Scientist: The binder covers a mostly helical surface of a bacterial hemerythrin-like domain-containing protein, where hydrophobic side chains lie beside several acidic ones.

The target sequence is MHTEALQMLYDEHQVILQKVHRLRQLLQNEDLSTKQVALKQYITFFRTYGDAFHHQKEEDLLFSFLRLTQPGLLPIVEALEEHHEMFREYLSDIEDAVDESDWEKVRSLFEKYLSNLEDHISAEDDELFVSVEMVLSPVEKERLFFAFQDKDEELGSHLKLQYEQAEIA

The starting minibinder is RLSDDDWDDLRRRASRAAEGNPSFLEFFENFKRRFLADGDDDESFDEVFDRLLFLAFFFARFHRRFLRR

How do they fit together?

Colleague: The binder's third helix lays F54, L55, F58, F59, F62 and F66 along the target, while its second helix meets the region around target P71 and V135. All structures and outcomes here are computed, with nothing measured in an assay.

Scientist: Does L10M make this a better binder?

Colleague: No, it's predicted to be about the same. Position 10 is in the binder's first helix, and neither leucine nor methionine keeps in contact with the target. The starting design remains our baseline.

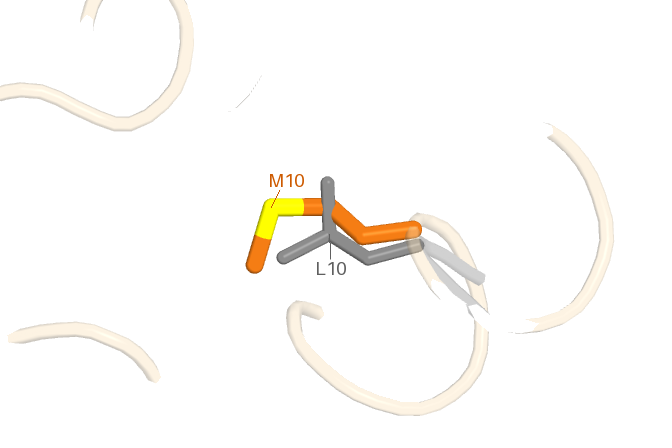
L10M, with no target residue near enough to draw; close-ups show old side chains in gray, new ones in orange and target residues in blue. The close-ups each come from a single predicted structure, whose polar contacts are dashed; the discussion ignores those that don't recur across predictions.

Scientist: Would N30D with F58K strengthen the grip?

Colleague: No, the predicted grip weakens, and the mutant can't be placed reliably. In the baseline, binder N30 hydrogen-bonds to target Q70 and the T69 backbone, while F58 nestles among target I76, E127, L128 and S131. Aspartate loses the amide's hydrogen-bond donor, and lysine brings charge into a partly hydrophobic site. Either could be responsible.

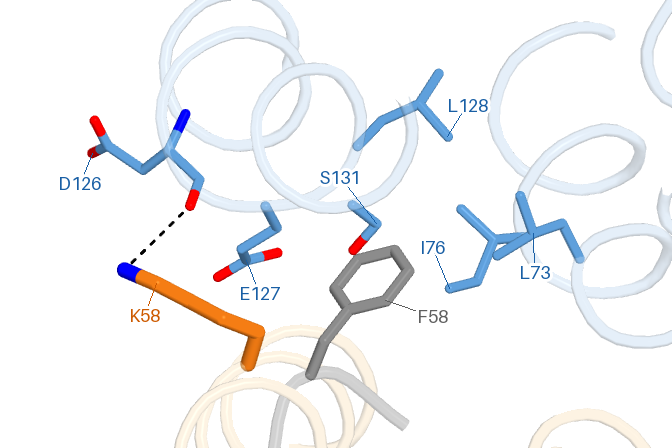
F58K beside target I76, E127, L128 and S131.

Scientist: Would I regret ordering F58Y with R65Y?

Colleague: Probably; predicted binding is far worse, with no dependable bound structure. Tyrosine keeps the ring at 58 but adds a hydroxyl that may not fit. Farther along the third helix, it replaces an arginine that hydrogen-bonds to the backbone of target D119. The two effects can't be separated.

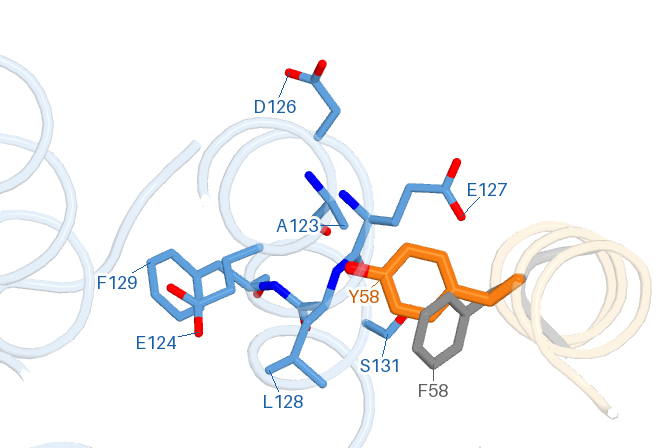
F58Y, overlaid on the baseline pose, near target E127, L128 and S131.

Scientist: Do F58N and R65N make a better binder?

Colleague: No, a far worse one in the prediction, and its placement is uncertain. Asparagine is short and polar, so it probably neither fills the phenylalanine's space nor matches the arginine's reach.

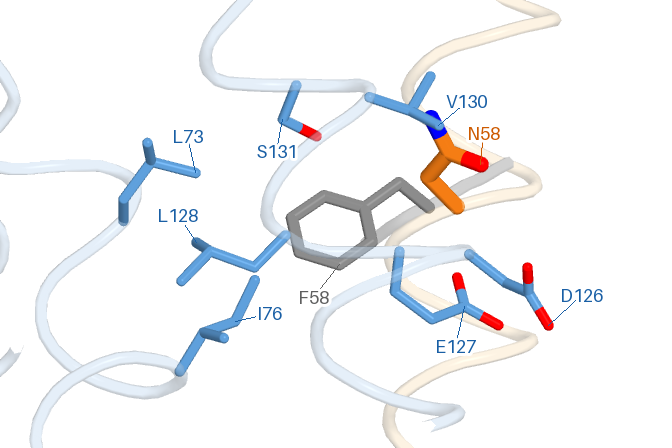
F58N with target I76, E127, L128 and S131.

Scientist: Would R51M and F58L tighten the hold?

Colleague: No, the modelled hold is much weaker, without a trustworthy arrangement. Methionine can't make the hydrogen bond from binder R51, early in the third helix, to the target's M134 backbone. Leucine keeps 58 hydrophobic but lacks the broad, flat ring. Both losses may matter.

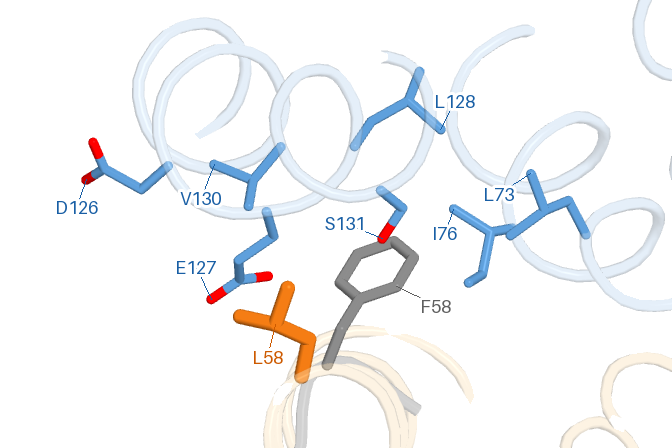
F58L near target I76, E127, L128 and S131.

Scientist: Is F27Y with L55V an order I'd regret?

Colleague: Probably; binding is expected to fall sharply, and no clear binding position emerges. Binder F27, in the second helix, and L55 both touch target V135, with L55 also meeting S131 and M134. An added hydroxyl or a shorter side chain could disturb that largely nonpolar cluster.

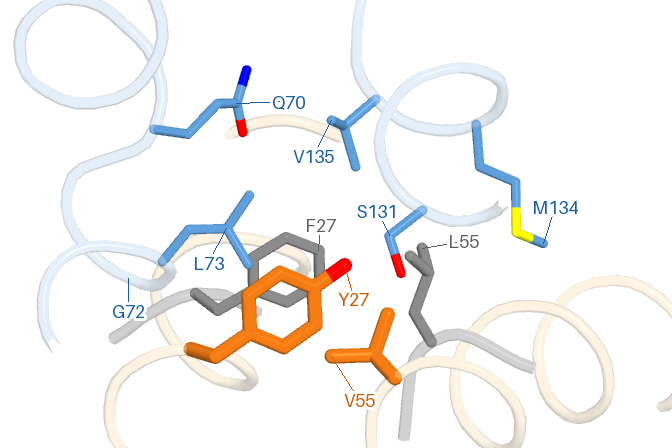
F27Y and L55V around target L73, S131, M134 and V135.

Scientist: Does A56G with F57N improve the binder?

Colleague: Yes, the predicted improvement is large, and this mutant becomes the baseline. Neither third-helix position holds contact with the target before or after. Elsewhere, binder F27 gains contact with target L73, F31 with V135 and F66 with D119, while N30 loses its packing against P71. The helices may settle differently, but the contacts don't reveal why, or which mutation helps.

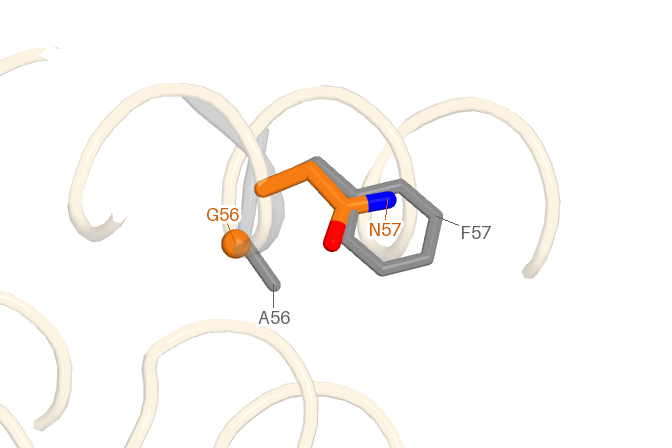
A56G and F57N, with no target residue close enough to draw.

Scientist: Would L55K and R65Y strengthen the grip?

Colleague: No, the computed grip is far weaker, and the docking is unreliable. Lysine puts a charge where leucine meets target M134 and V135. Tyrosine gives up what R65 makes in this baseline, including a salt bridge to target D119 and a hydrogen bond to S122. Either could be costly.

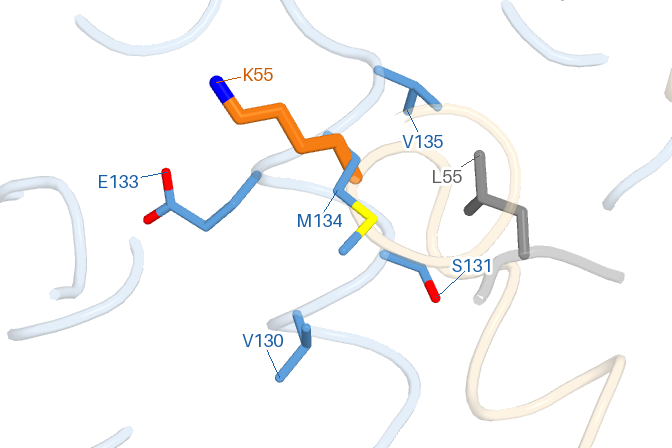
L55K, overlaid on the baseline pose, beside target S131, M134 and V135.

Scientist: Would I regret ordering E26I with R51K?

Colleague: No, predicted binding improves, so both join the baseline. In the second helix, isoleucine touches target P71 and G72 as glutamate does, and may suit that uncharged patch better. K51 still rests against target M134, without the arginine's backbone hydrogen bond. That bond looks dispensable here, though neither mutation can take the credit alone.

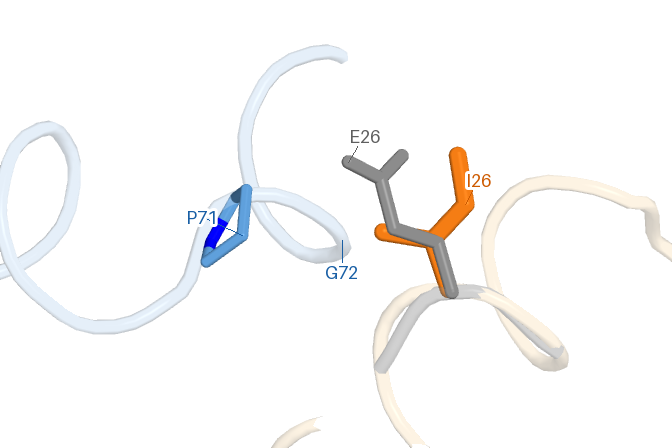
E26I next to target P71 and G72.

Scientist: Do F59L and F62V make it a better binder?

Colleague: No, a far worse one is predicted, with no convincing fit. Binder F59 covers target G72, L73 and I76, and F62 covers I76, A79 and L80. The replacements are hydrophobic but smaller, so they may leave gaps along this target helix.

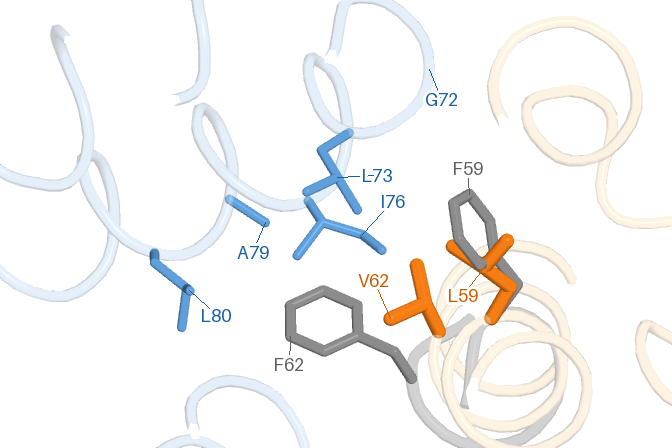
F59L and F62V, overlaid on the baseline pose, with target G72, L73, I76, A79 and L80.

Scientist: Would N30Y with F58L firm up the grip?

Colleague: No, the predicted grip is much weaker, and the placement is doubtful. A bulky tyrosine is unlikely to reproduce N30's hydrogen bonds to target T69 and Q70, and 58 again loses its ring. Every mutant that replaces F58 fares worse, but each carries a second mutation, so the evidence is only suggestive.

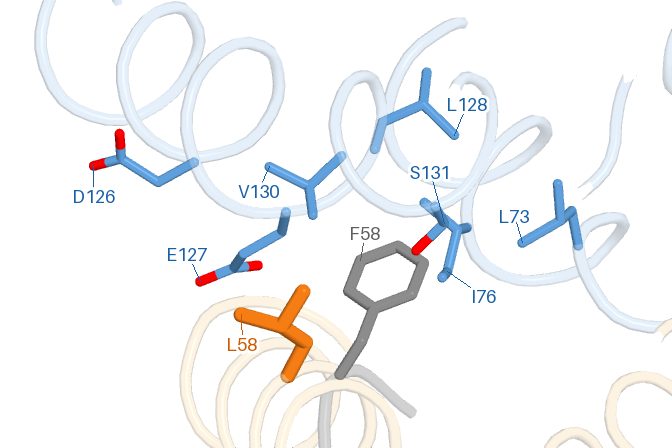
F58L among target L73, I76, E127 and L128.

Scientist: Might I regret S23V with R61K?

Colleague: Probably; modelled binding drops steeply, leaving no reliable complex. Binder S23, in the second helix, lies against target P75, where a branched valine may crowd. R61 forms a salt bridge with target E127, and lysine keeps the charge but changes the reach and geometry. I can't say which matters more.

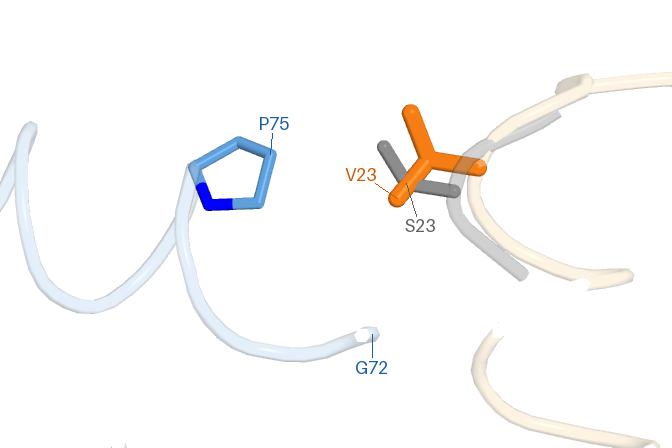
S23V near target G72 and P75.

Scientist: Does D9R make a better binder?

Colleague: No, it's predicted to be about level. The charge reverses, but this first-helix position stays out of the interface with either residue. The baseline keeps D9.

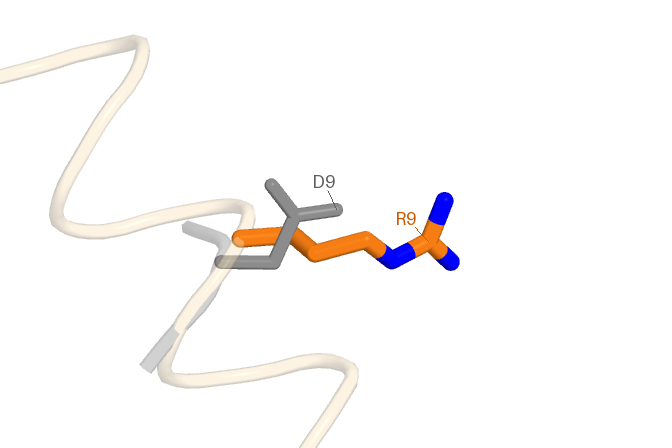
D9R, with no target residue within drawing range.

Scientist: Would S23A strengthen the hold?

Colleague: No, predicted binding stays roughly where it was, so we keep serine. Alanine touches target P75 too, suggesting that a small side chain is enough and the hydroxyl adds little.

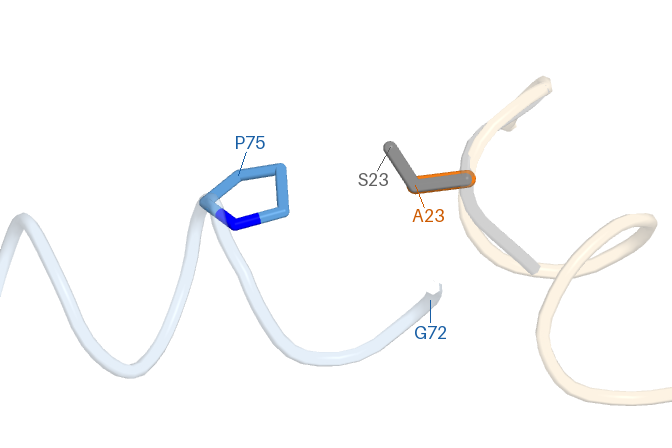
S23A beside target G72 and P75.

Scientist: Is R34H something I'd regret ordering?

Colleague: Probably; predicted binding gets worse. From the second helix, R34 forms a salt bridge with target E140 and a hydrogen bond to the V135 backbone. Histidine, shorter and mostly neutral, makes neither, which likely explains the decline. Binder L55 also loses touch with V135.

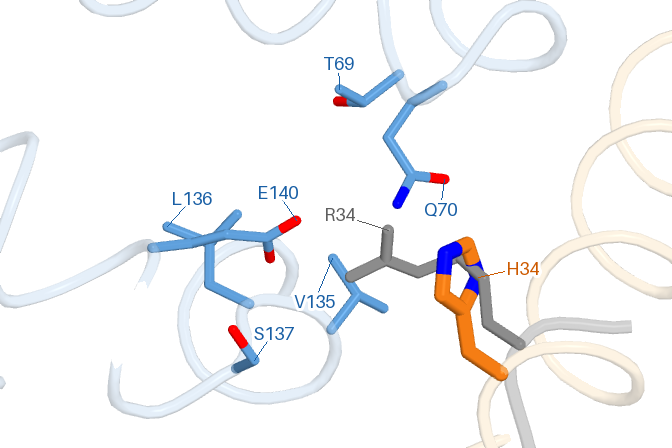
R34H with target V135, L136, S137 and E140.

Scientist: Do R65L and F66R improve the binder?

Colleague: No, it's computed to be far worse. R65's bonds to target D119 and S122 vanish, as does F66's contact with H83, D119 and A123, and neither replacement engages the target. Binder R68 picks up a salt bridge to D119, but that apparently can't compensate.

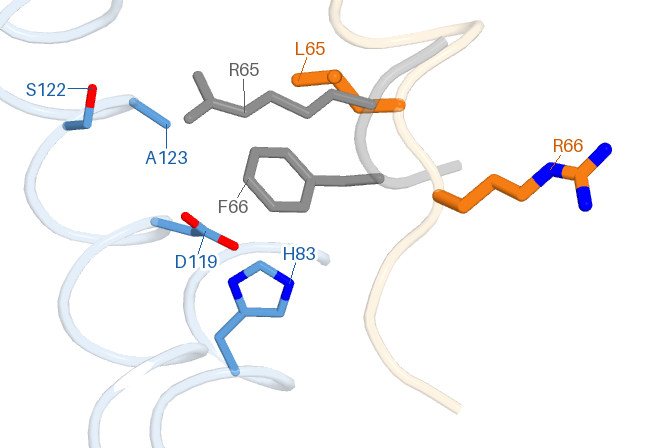
R65L and F66R near target H83, D119, S122 and A123.

Scientist: Would F54N strengthen the grip?

Colleague: No, it greatly weakens the predicted grip. The binder's ring lies across target V130 and M134, whereas asparagine makes no lasting contact, and neighboring L55 loses target V135. With only one mutation, this points directly to a need for hydrophobic bulk at 54.

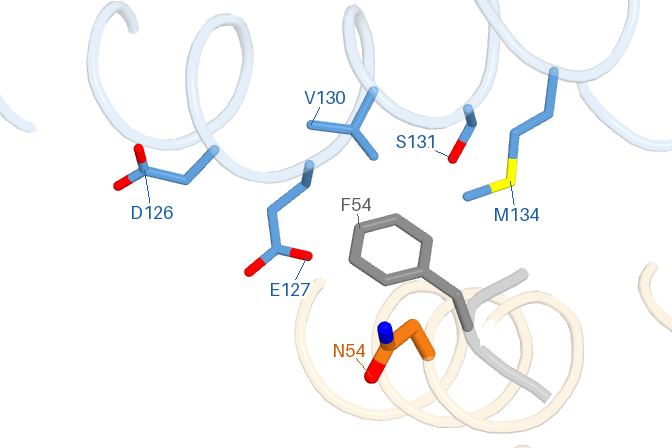
F54N beside target V130 and M134.

Scientist: Would I regret ordering F54D?

Colleague: Probably; binding is again predicted to be far worse. Aspartate also leaves target V130 and M134 uncovered. Binder F62 gains target A123, but L55 loses V135 and R65 loses its bond to S122. Nearby acidic residues might repel aspartate, yet neutral asparagine also does badly, so lost packing is the simpler explanation.

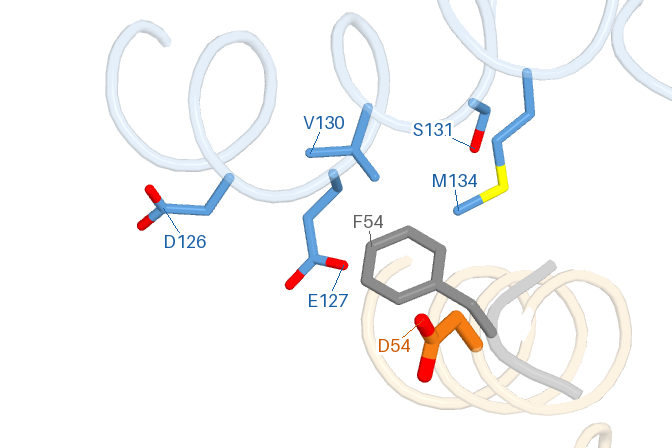
F54D near target D126, E127, V130 and M134.

Scientist: Does L55I make a better binder?

Colleague: Yes, it's predicted to, and it joins the baseline. Isoleucine keeps contact with target S131 and M134 but not V135. Binder F54 now touches target E127, F62 touches A123, and R65 adds a salt bridge to E127, while F27 loses L73 and R61 loses its packing against E127. Branching closer to the backbone may seat the helix better.

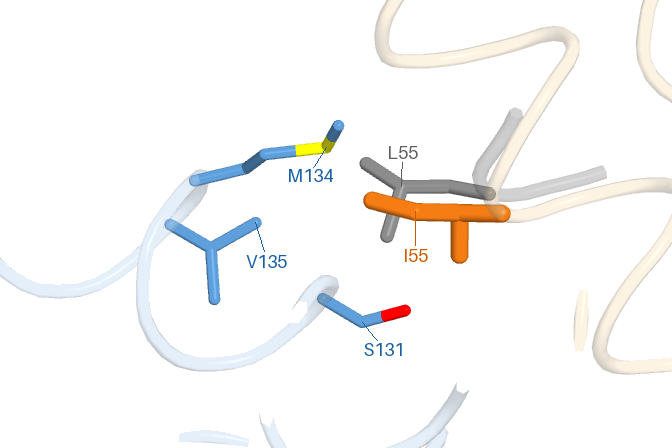
L55I with target S131, M134 and V135.

Scientist: Which design comes out best overall?

Colleague: The one carrying E26I, R51K, L55I, A56G and F57N. It's predicted to bind far better than the start, with a confidently modelled interface.

Its sequence is RLSDDDWDDLRRRASRAAEGNPSFLIFFENFKRRFLADGDDDESFDEVFDKLLFIGNFFARFHRRFLRR

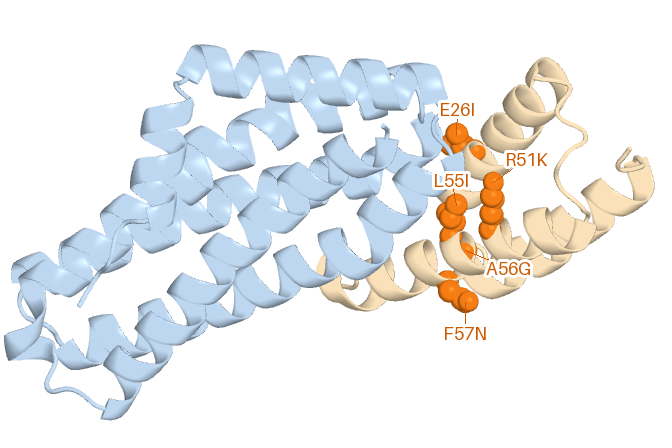
The final complex, with the target in pale blue, the binder in pale orange and side chains that differ from the start as orange spheres.

Scientist: So what does this target want from a binder?

Colleague: The predictions favor a hydrophobic face on the third helix, with phenylalanine at 54 over target V130 and M134, and isoleucine at 55. They also support keeping rings at binder 27, 58, 59, 62 and 66, though that evidence comes from paired mutations.

Around that face, they favor R34 reaching target E140 and, less directly, R61 and R65 meeting target E127 and D119, with N30 bonding to T69 and Q70. Binder 23 can be serine or alanine. I26 with K51 helps as a pair, as does G56 with N57, despite those last two lying outside the interface. The changes to avoid are those that strip rings from the hydrophobic face, put polar or charged side chains into it, or shorten the arginines reaching the target's acidic residues.